# Designing an antibody against a DUF1508 protein

The target was a DUF1508 domain-containing protein from Alphaproteobacteria. Its binding site combined beta strands and loops with helices rich in arginine and lysine.

Target sequence: MDKLYYERRDYSVVVKNRAPPPKAWRWEIYRAGNANPIKQSPIYFDTTAAARRAGKDALKMLLNKLFA

Starting antibody Fv: VH: QVQLVQSGAEVKKPGSSVKVSCKASGGSISNFGIGWVRQAPGQGLEWVGSVILYLGLTNYARKFQGRVTITADKSSNIAYMELTSLRFEDTAVYYCARVVLGGIIVDDPDWEFELDVWGQGTTVTVSS VL: QSALTQPPSASGSPGQSVTISCTGTYNNIGGDSDVSWYQQHAGKVPKLMIFEDSKRPSGVPDRFSGSKSGNTASLTVSGLQAEDEADYYCSSSDTSLDANVFGGGTKLTVL

All structures and binding effects here were computed, and none was measured. Antibody residues carry H: (heavy) or L: (light), target residues have no prefix, and numbering is sequential along each chain.

At the start, the CDR-H3 loop made backbone hydrogen bonds to the target strand at Y11, V13 and V15, while acidic antibody residues paired with R9 and K56. Each design was built from the best one so far, called the reference, and compared with it.

1. H:L101Y put an aromatic ring in place of a CDR-H3 leucine that rested against A32. It rendered the antibody neither more nor less potent in predicted binding, so leucine stayed. The variant could not be placed reliably on the target, leaving the result unexplained.

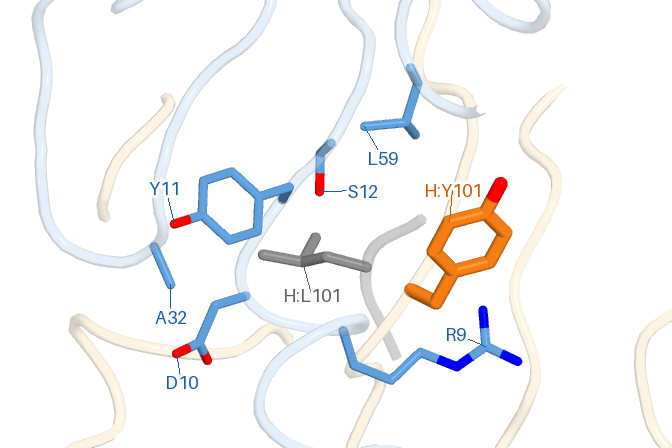
H:L101Y near R9, S12 and A32, with the old side chain gray, the new one orange and target residues blue. These views use one predicted model apiece and draw its polar contacts as dashes; the text follows the consensus of the predictions, so the two can differ.

2. H:L55R/H:G102I/H:V106A changed a CDR-H2 leucine lying against V14 and Y30, a glycine backbone-bonded to Y11, and a valine touching V15 and T48. The variant looked like a worse predicted binder than the reference and was dropped. No dependable pose emerged, though lost hydrophobic packing is one possible cause.

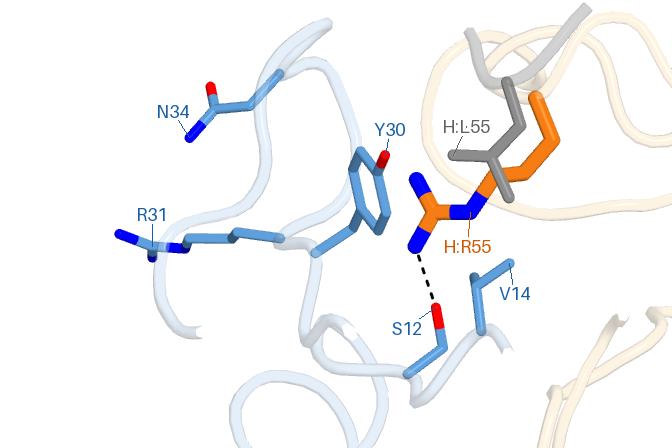
H:L55R near V14, Y30 and R31.

3. H:I104V/L:S33Y shortened an isoleucine packed against R52 and K56 and enlarged a CDR-L1 serine with no stable contact. When the pair was introduced, predicted binding improved, making this the reference. L:Y33 lay against R52, while H:V104 now grazed V13 and V15. Aromatic rings suit arginine's flat, charged end, but the repositioned CDR-H3 may also have helped.

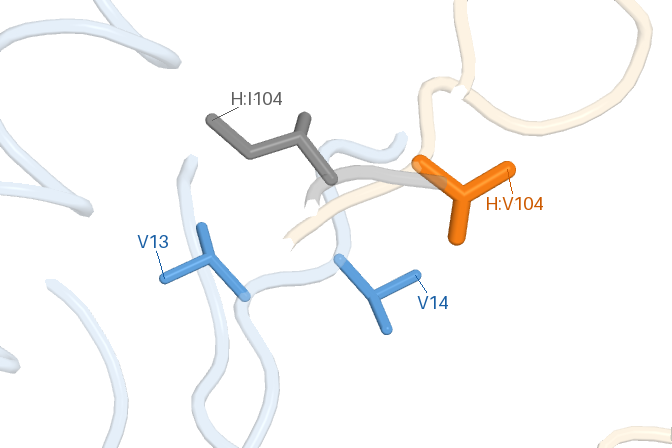
H:I104V near V13 and V14, with the old binder laid onto the new pose.

4. H:S30N/H:I105V/H:V106E changed a CDR-H1 serine that brushed G33 and CDR-H3 residues that by now only skimmed V15. Introduced into the reference, the mutations produced a computed gain in binding and were kept. H:N30 still brushed G33, H:V105 settled against V15 and T48, and H:E106 lay along K16 with its backbone bonded to V15. The loop seemed better seated on the strand, though no single mutation can take the credit.

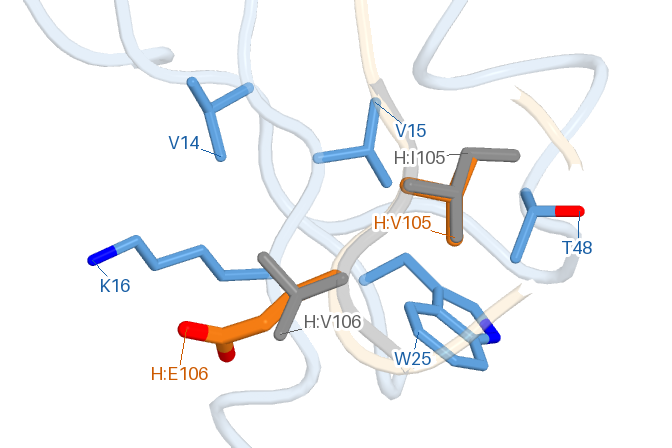
H:I105V/H:V106E near V15, K16 and T48.

5. H:G103A added a methyl group to a CDR-H3 glycine in faint contact with V13. It made the antibody a more potent predicted binder and was carried forward. The alanine lightly touched V13 and R52, and H:E106 gained a salt bridge to K16. With so little new packing, the benefit may have come from stiffening the loop.

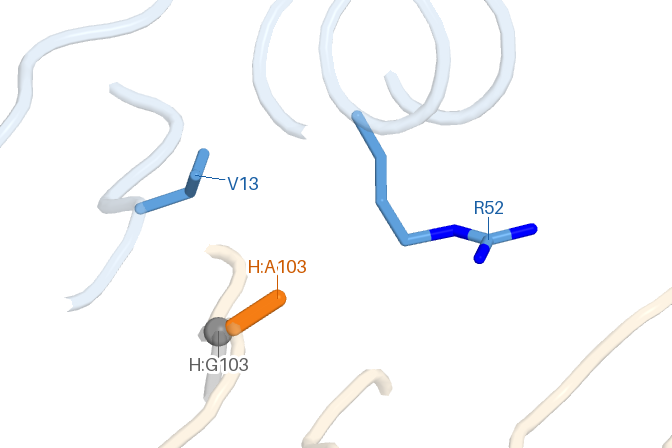
H:G103A beside V13 and R52.

6. H:Y54M replaced the CDR-H2 tyrosine resting on A32 and G33. In the prediction, this looked like a far worse binder, and tyrosine stayed. Methionine reached A32, G33 and N34, but neighboring H:L55 lost its packing against V14. The rigid ring may have supported this patch in a way a flexible chain could not.

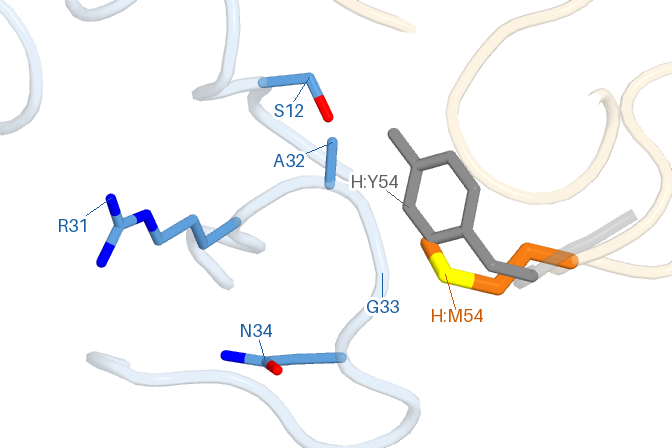
H:Y54M beside A32, G33 and N34.

7. H:A103I/H:E106P/H:E114A altered the alanine grazing V13 and R52, the glutamate bonded to V15 and K16, and a glutamate without a steady partner. When they went in, modelled binding declined, so none was kept. H:I103 packed against V13, R52 and K56, and H:A114 stayed unengaged. H:P106 touched V14, which H:V104 no longer did. Proline lacks a backbone NH, so the missing hydrogen bond to V15 probably contributed.

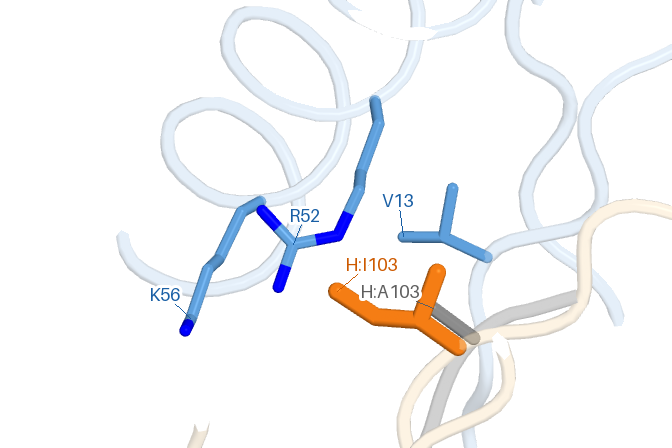
H:A103I among V13, R52 and K56.

8. H:E112Y replaced a CDR-H3 glutamate salt-bridged to R52 and K56. It produced a large loss in predicted binding and was discarded. Tyrosine found no lasting contact, although H:A103 packed more closely against V13. This basic helix apparently needed a negative charge opposite it.

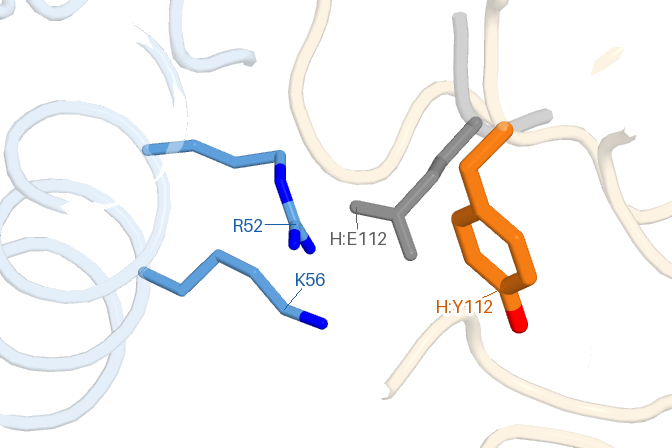
H:E112Y near R52 and K56.

9. H:L101I/L:G31L/L:D34G changed a leucine now touching S12, a CDR-L1 glycine whose backbone bonded to R52, and an aspartate paired with K56. The set rendered the antibody less potent in computed binding and was dropped. The S12 and R52 contacts survived, and H:E106 gained a salt bridge to R18, but L:G34 lost hold of K56. That missing charge pair is the likeliest cause, though it was not tested alone.

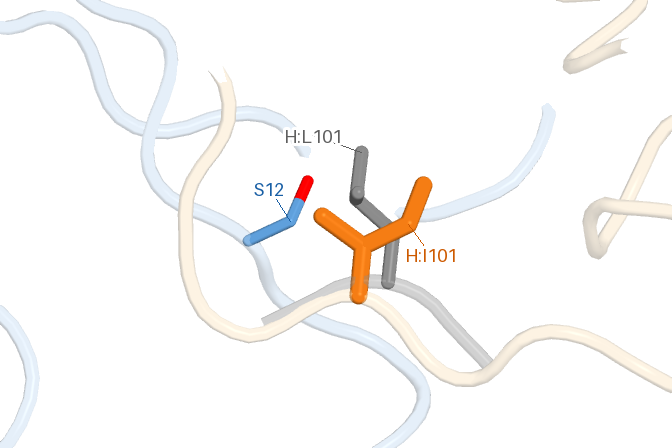
H:L101I beside S12.

10. H:V104Y enlarged a valine that now lay against V14 and made backbone hydrogen bonds with V13 and V15. The variant looked like a worse predicted binder, so valine stayed. Tyrosine preserved those contacts, but H:L55 came off V14, suggesting that the ring crowded a surface shared by CDR-H2 and CDR-H3.

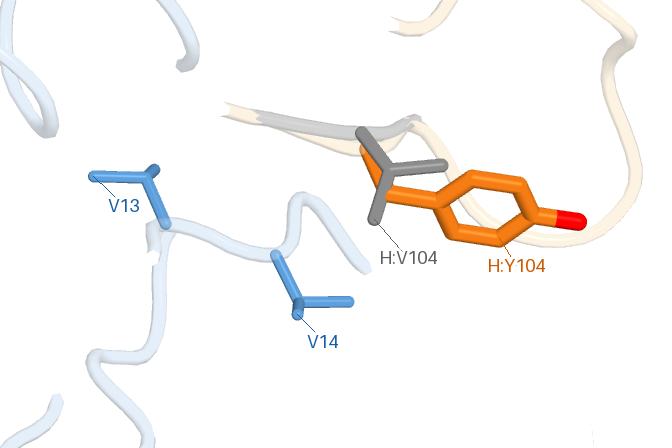
H:V104Y beside V13 and V14.

11. H:V104E/L:D32W/L:S58I changed that same valine, a CDR-L1 aspartate paired with R53, and a CDR-L2 serine bonded to D2 and touching Y6. When they were introduced, predicted binding declined sharply, and the reference stood. The pose was too uncertain to read. Charge beside hydrophobic V14 and removal of R53's partner are both plausible costs.

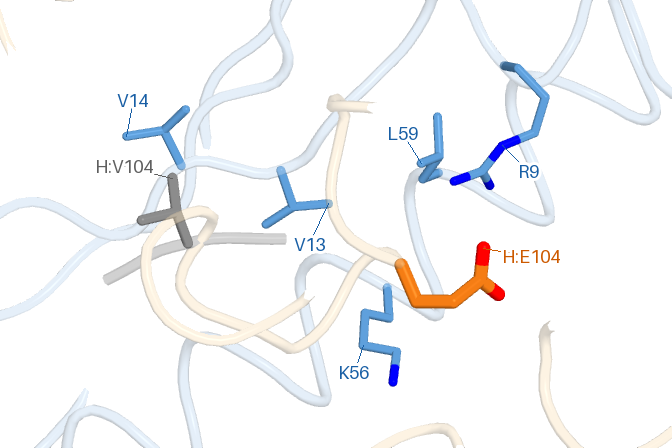
H:V104E near V13, V14 and K56, with the variant laid onto the earlier design's pose.

12. H:A103I/L:D32Y/L:K55E altered the alanine near V13 and R52, the aspartate paired with R53, and a CDR-L2 lysine without stable contacts. Together they produced a modelled loss in binding and were dropped. L:Y32 traded the salt bridge for packing against R53 and a backbone hydrogen bond to K56, while L:E55 found no partner. As in design 7, H:I103 reached V13, R52 and K56 while H:V104 left V14, hinting that bulk at H:103 disturbed its neighbor.

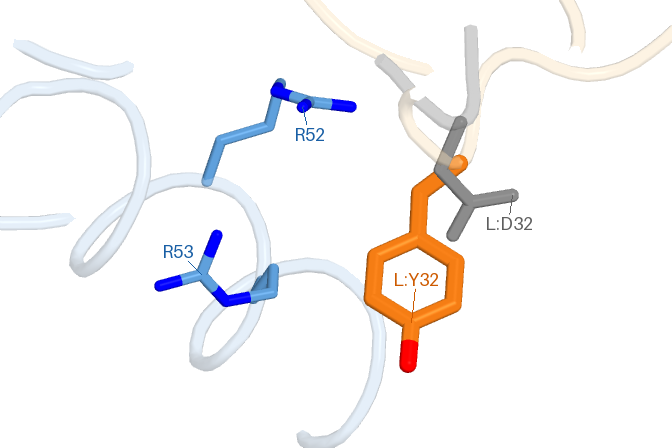
L:D32Y near R52 and R53.

13. H:T58E/H:G102L changed a CDR-H2 threonine with no steady contact and a glycine now backbone-bonded to V13. The pair rendered the antibody more potent in predicted binding and became the reference. H:L102 kept that bond and added packing against R8 and K56. The H:L101 backbone bonded to S12, although H:E106 lost its K16 salt bridge. Since H:E58 remained unengaged, leucine lying along those long basic side chains is the likelier, but unproven, explanation.

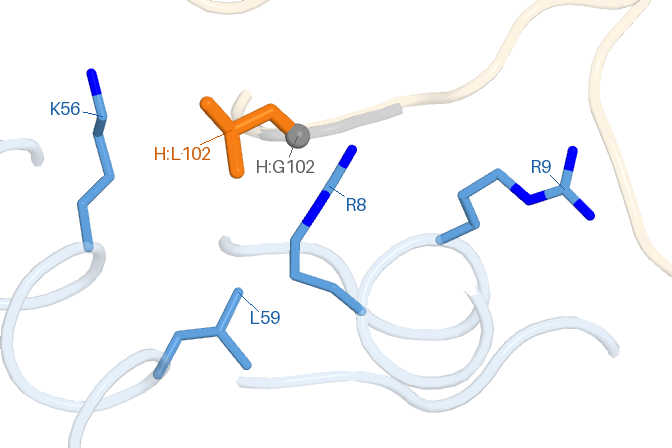
H:G102L among R8, R9, K56 and L59.

14. H:V99F enlarged a valine near the base of CDR-H3 that had no lasting target contact. The variant looked like a far worse predicted binder and was discarded. Phenylalanine did not engage the target either, yet H:L102 left R8 and L:S58 lost a hydrogen bond to Y6. The ring may have distorted the antibody's own packing.

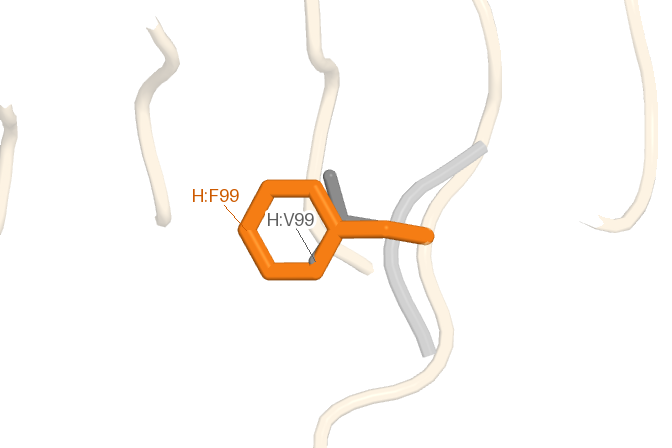
H:V99F, with no target residue close enough to draw.

15. H:L101H replaced the leucine that touched S12 and bonded to it through its backbone. When it was introduced, computed binding declined, so leucine stayed. Histidine packed against Y5, R8 and R9, hydrogen-bonding with Y5 and R8. However, H:L102 moved from R8 and K56 to S12, and H:E114 lost a salt bridge to R8. The new contacts probably failed to repay those they displaced.

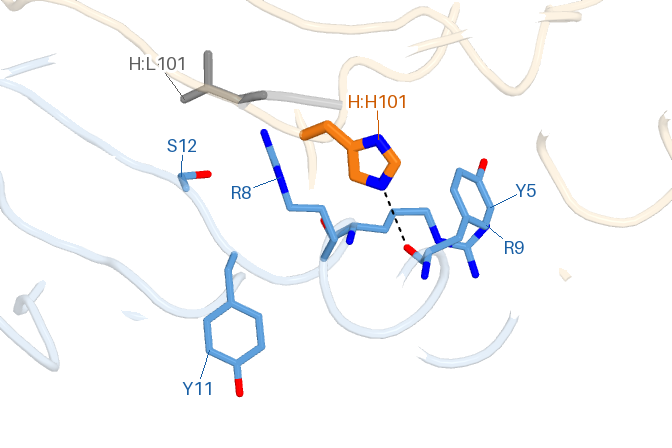
H:L101H among Y5, R8, R9 and S12.

16. H:E106V restored the original valine where glutamate lay along K16 and backbone-bonded to V15. It produced essentially no net change in predicted binding, and the reference stood. Valine kept those contacts, suggesting that charge mattered little here. Elsewhere, H:E114 switched from R8 to R9, and H:L102 and L:E52 also let go of R8.

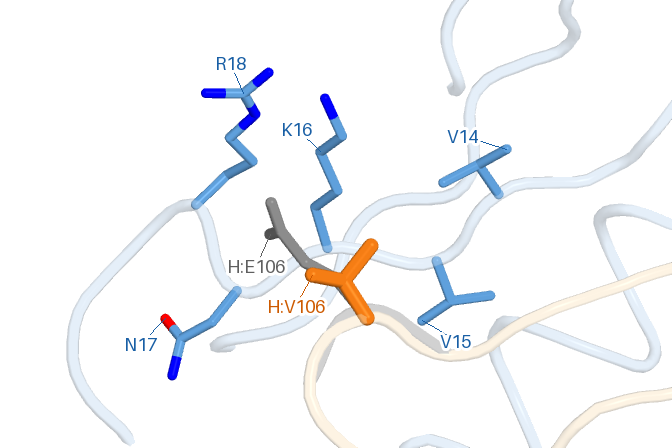
H:E106V near V15, K16 and R18.

The best overall was design 13, predicted to bind far better than the start. It carried H:S30N/H:T58E/H:G102L/H:G103A/H:I104V/H:I105V/H:V106E/L:S33Y.

Final sequence: VH: QVQLVQSGAEVKKPGSSVKVSCKASGGSINNFGIGWVRQAPGQGLEWVGSVILYLGLENYARKFQGRVTITADKSSNIAYMELTSLRFEDTAVYYCARVVLLAVVEDDPDWEFELDVWGQGTTVTVSS VL: QSALTQPPSASGSPGQSVTISCTGTYNNIGGDYDVSWYQQHAGKVPKLMIFEDSKRPSGVPDRFSGSKSGNTASLTVSGLQAEDEADYYCSSSDTSLDANVFGGGTKLTVL

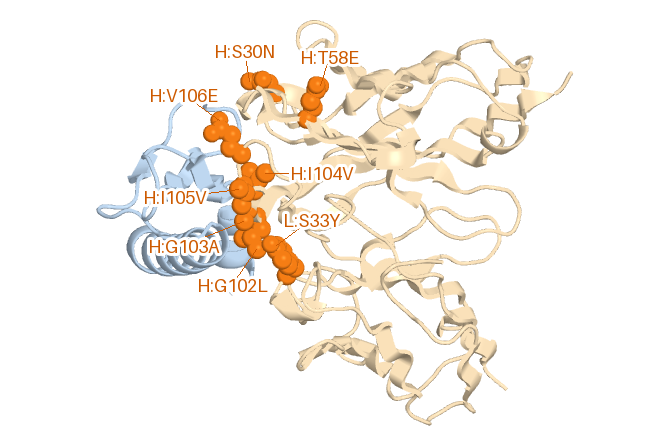
The final complex, with the target pale blue, the binder pale orange and side chains that differ from the start as orange spheres.

The predictions favored a CDR-H3 paired with the target strand, with the backbones of H:102, H:104 and H:106 bonding along V13 and V15. The preferred side chains were leucine at H:101 and H:102, alanine at H:103, and valine at H:104 and H:105, although several arrived alongside other mutations. H:106 accepted glutamate or valine.

Around that core, they favored acids facing the basic helices, most clearly H:E112 opposite R52 and K56, and probably L:D32 and L:D34 opposite R53 and K56. Aromatic H:Y54 covered A32 and G33, hydrophobic H:L55 covered V14 and Y30, and L:Y33 lay against R52. The predictions argued against losing the H:112 charge or the H:54 ring, placing histidine at H:101, or adding large rings at H:99 or H:104. With less certainty, they also disfavored bulk at H:103, charge at H:104 and proline at H:106.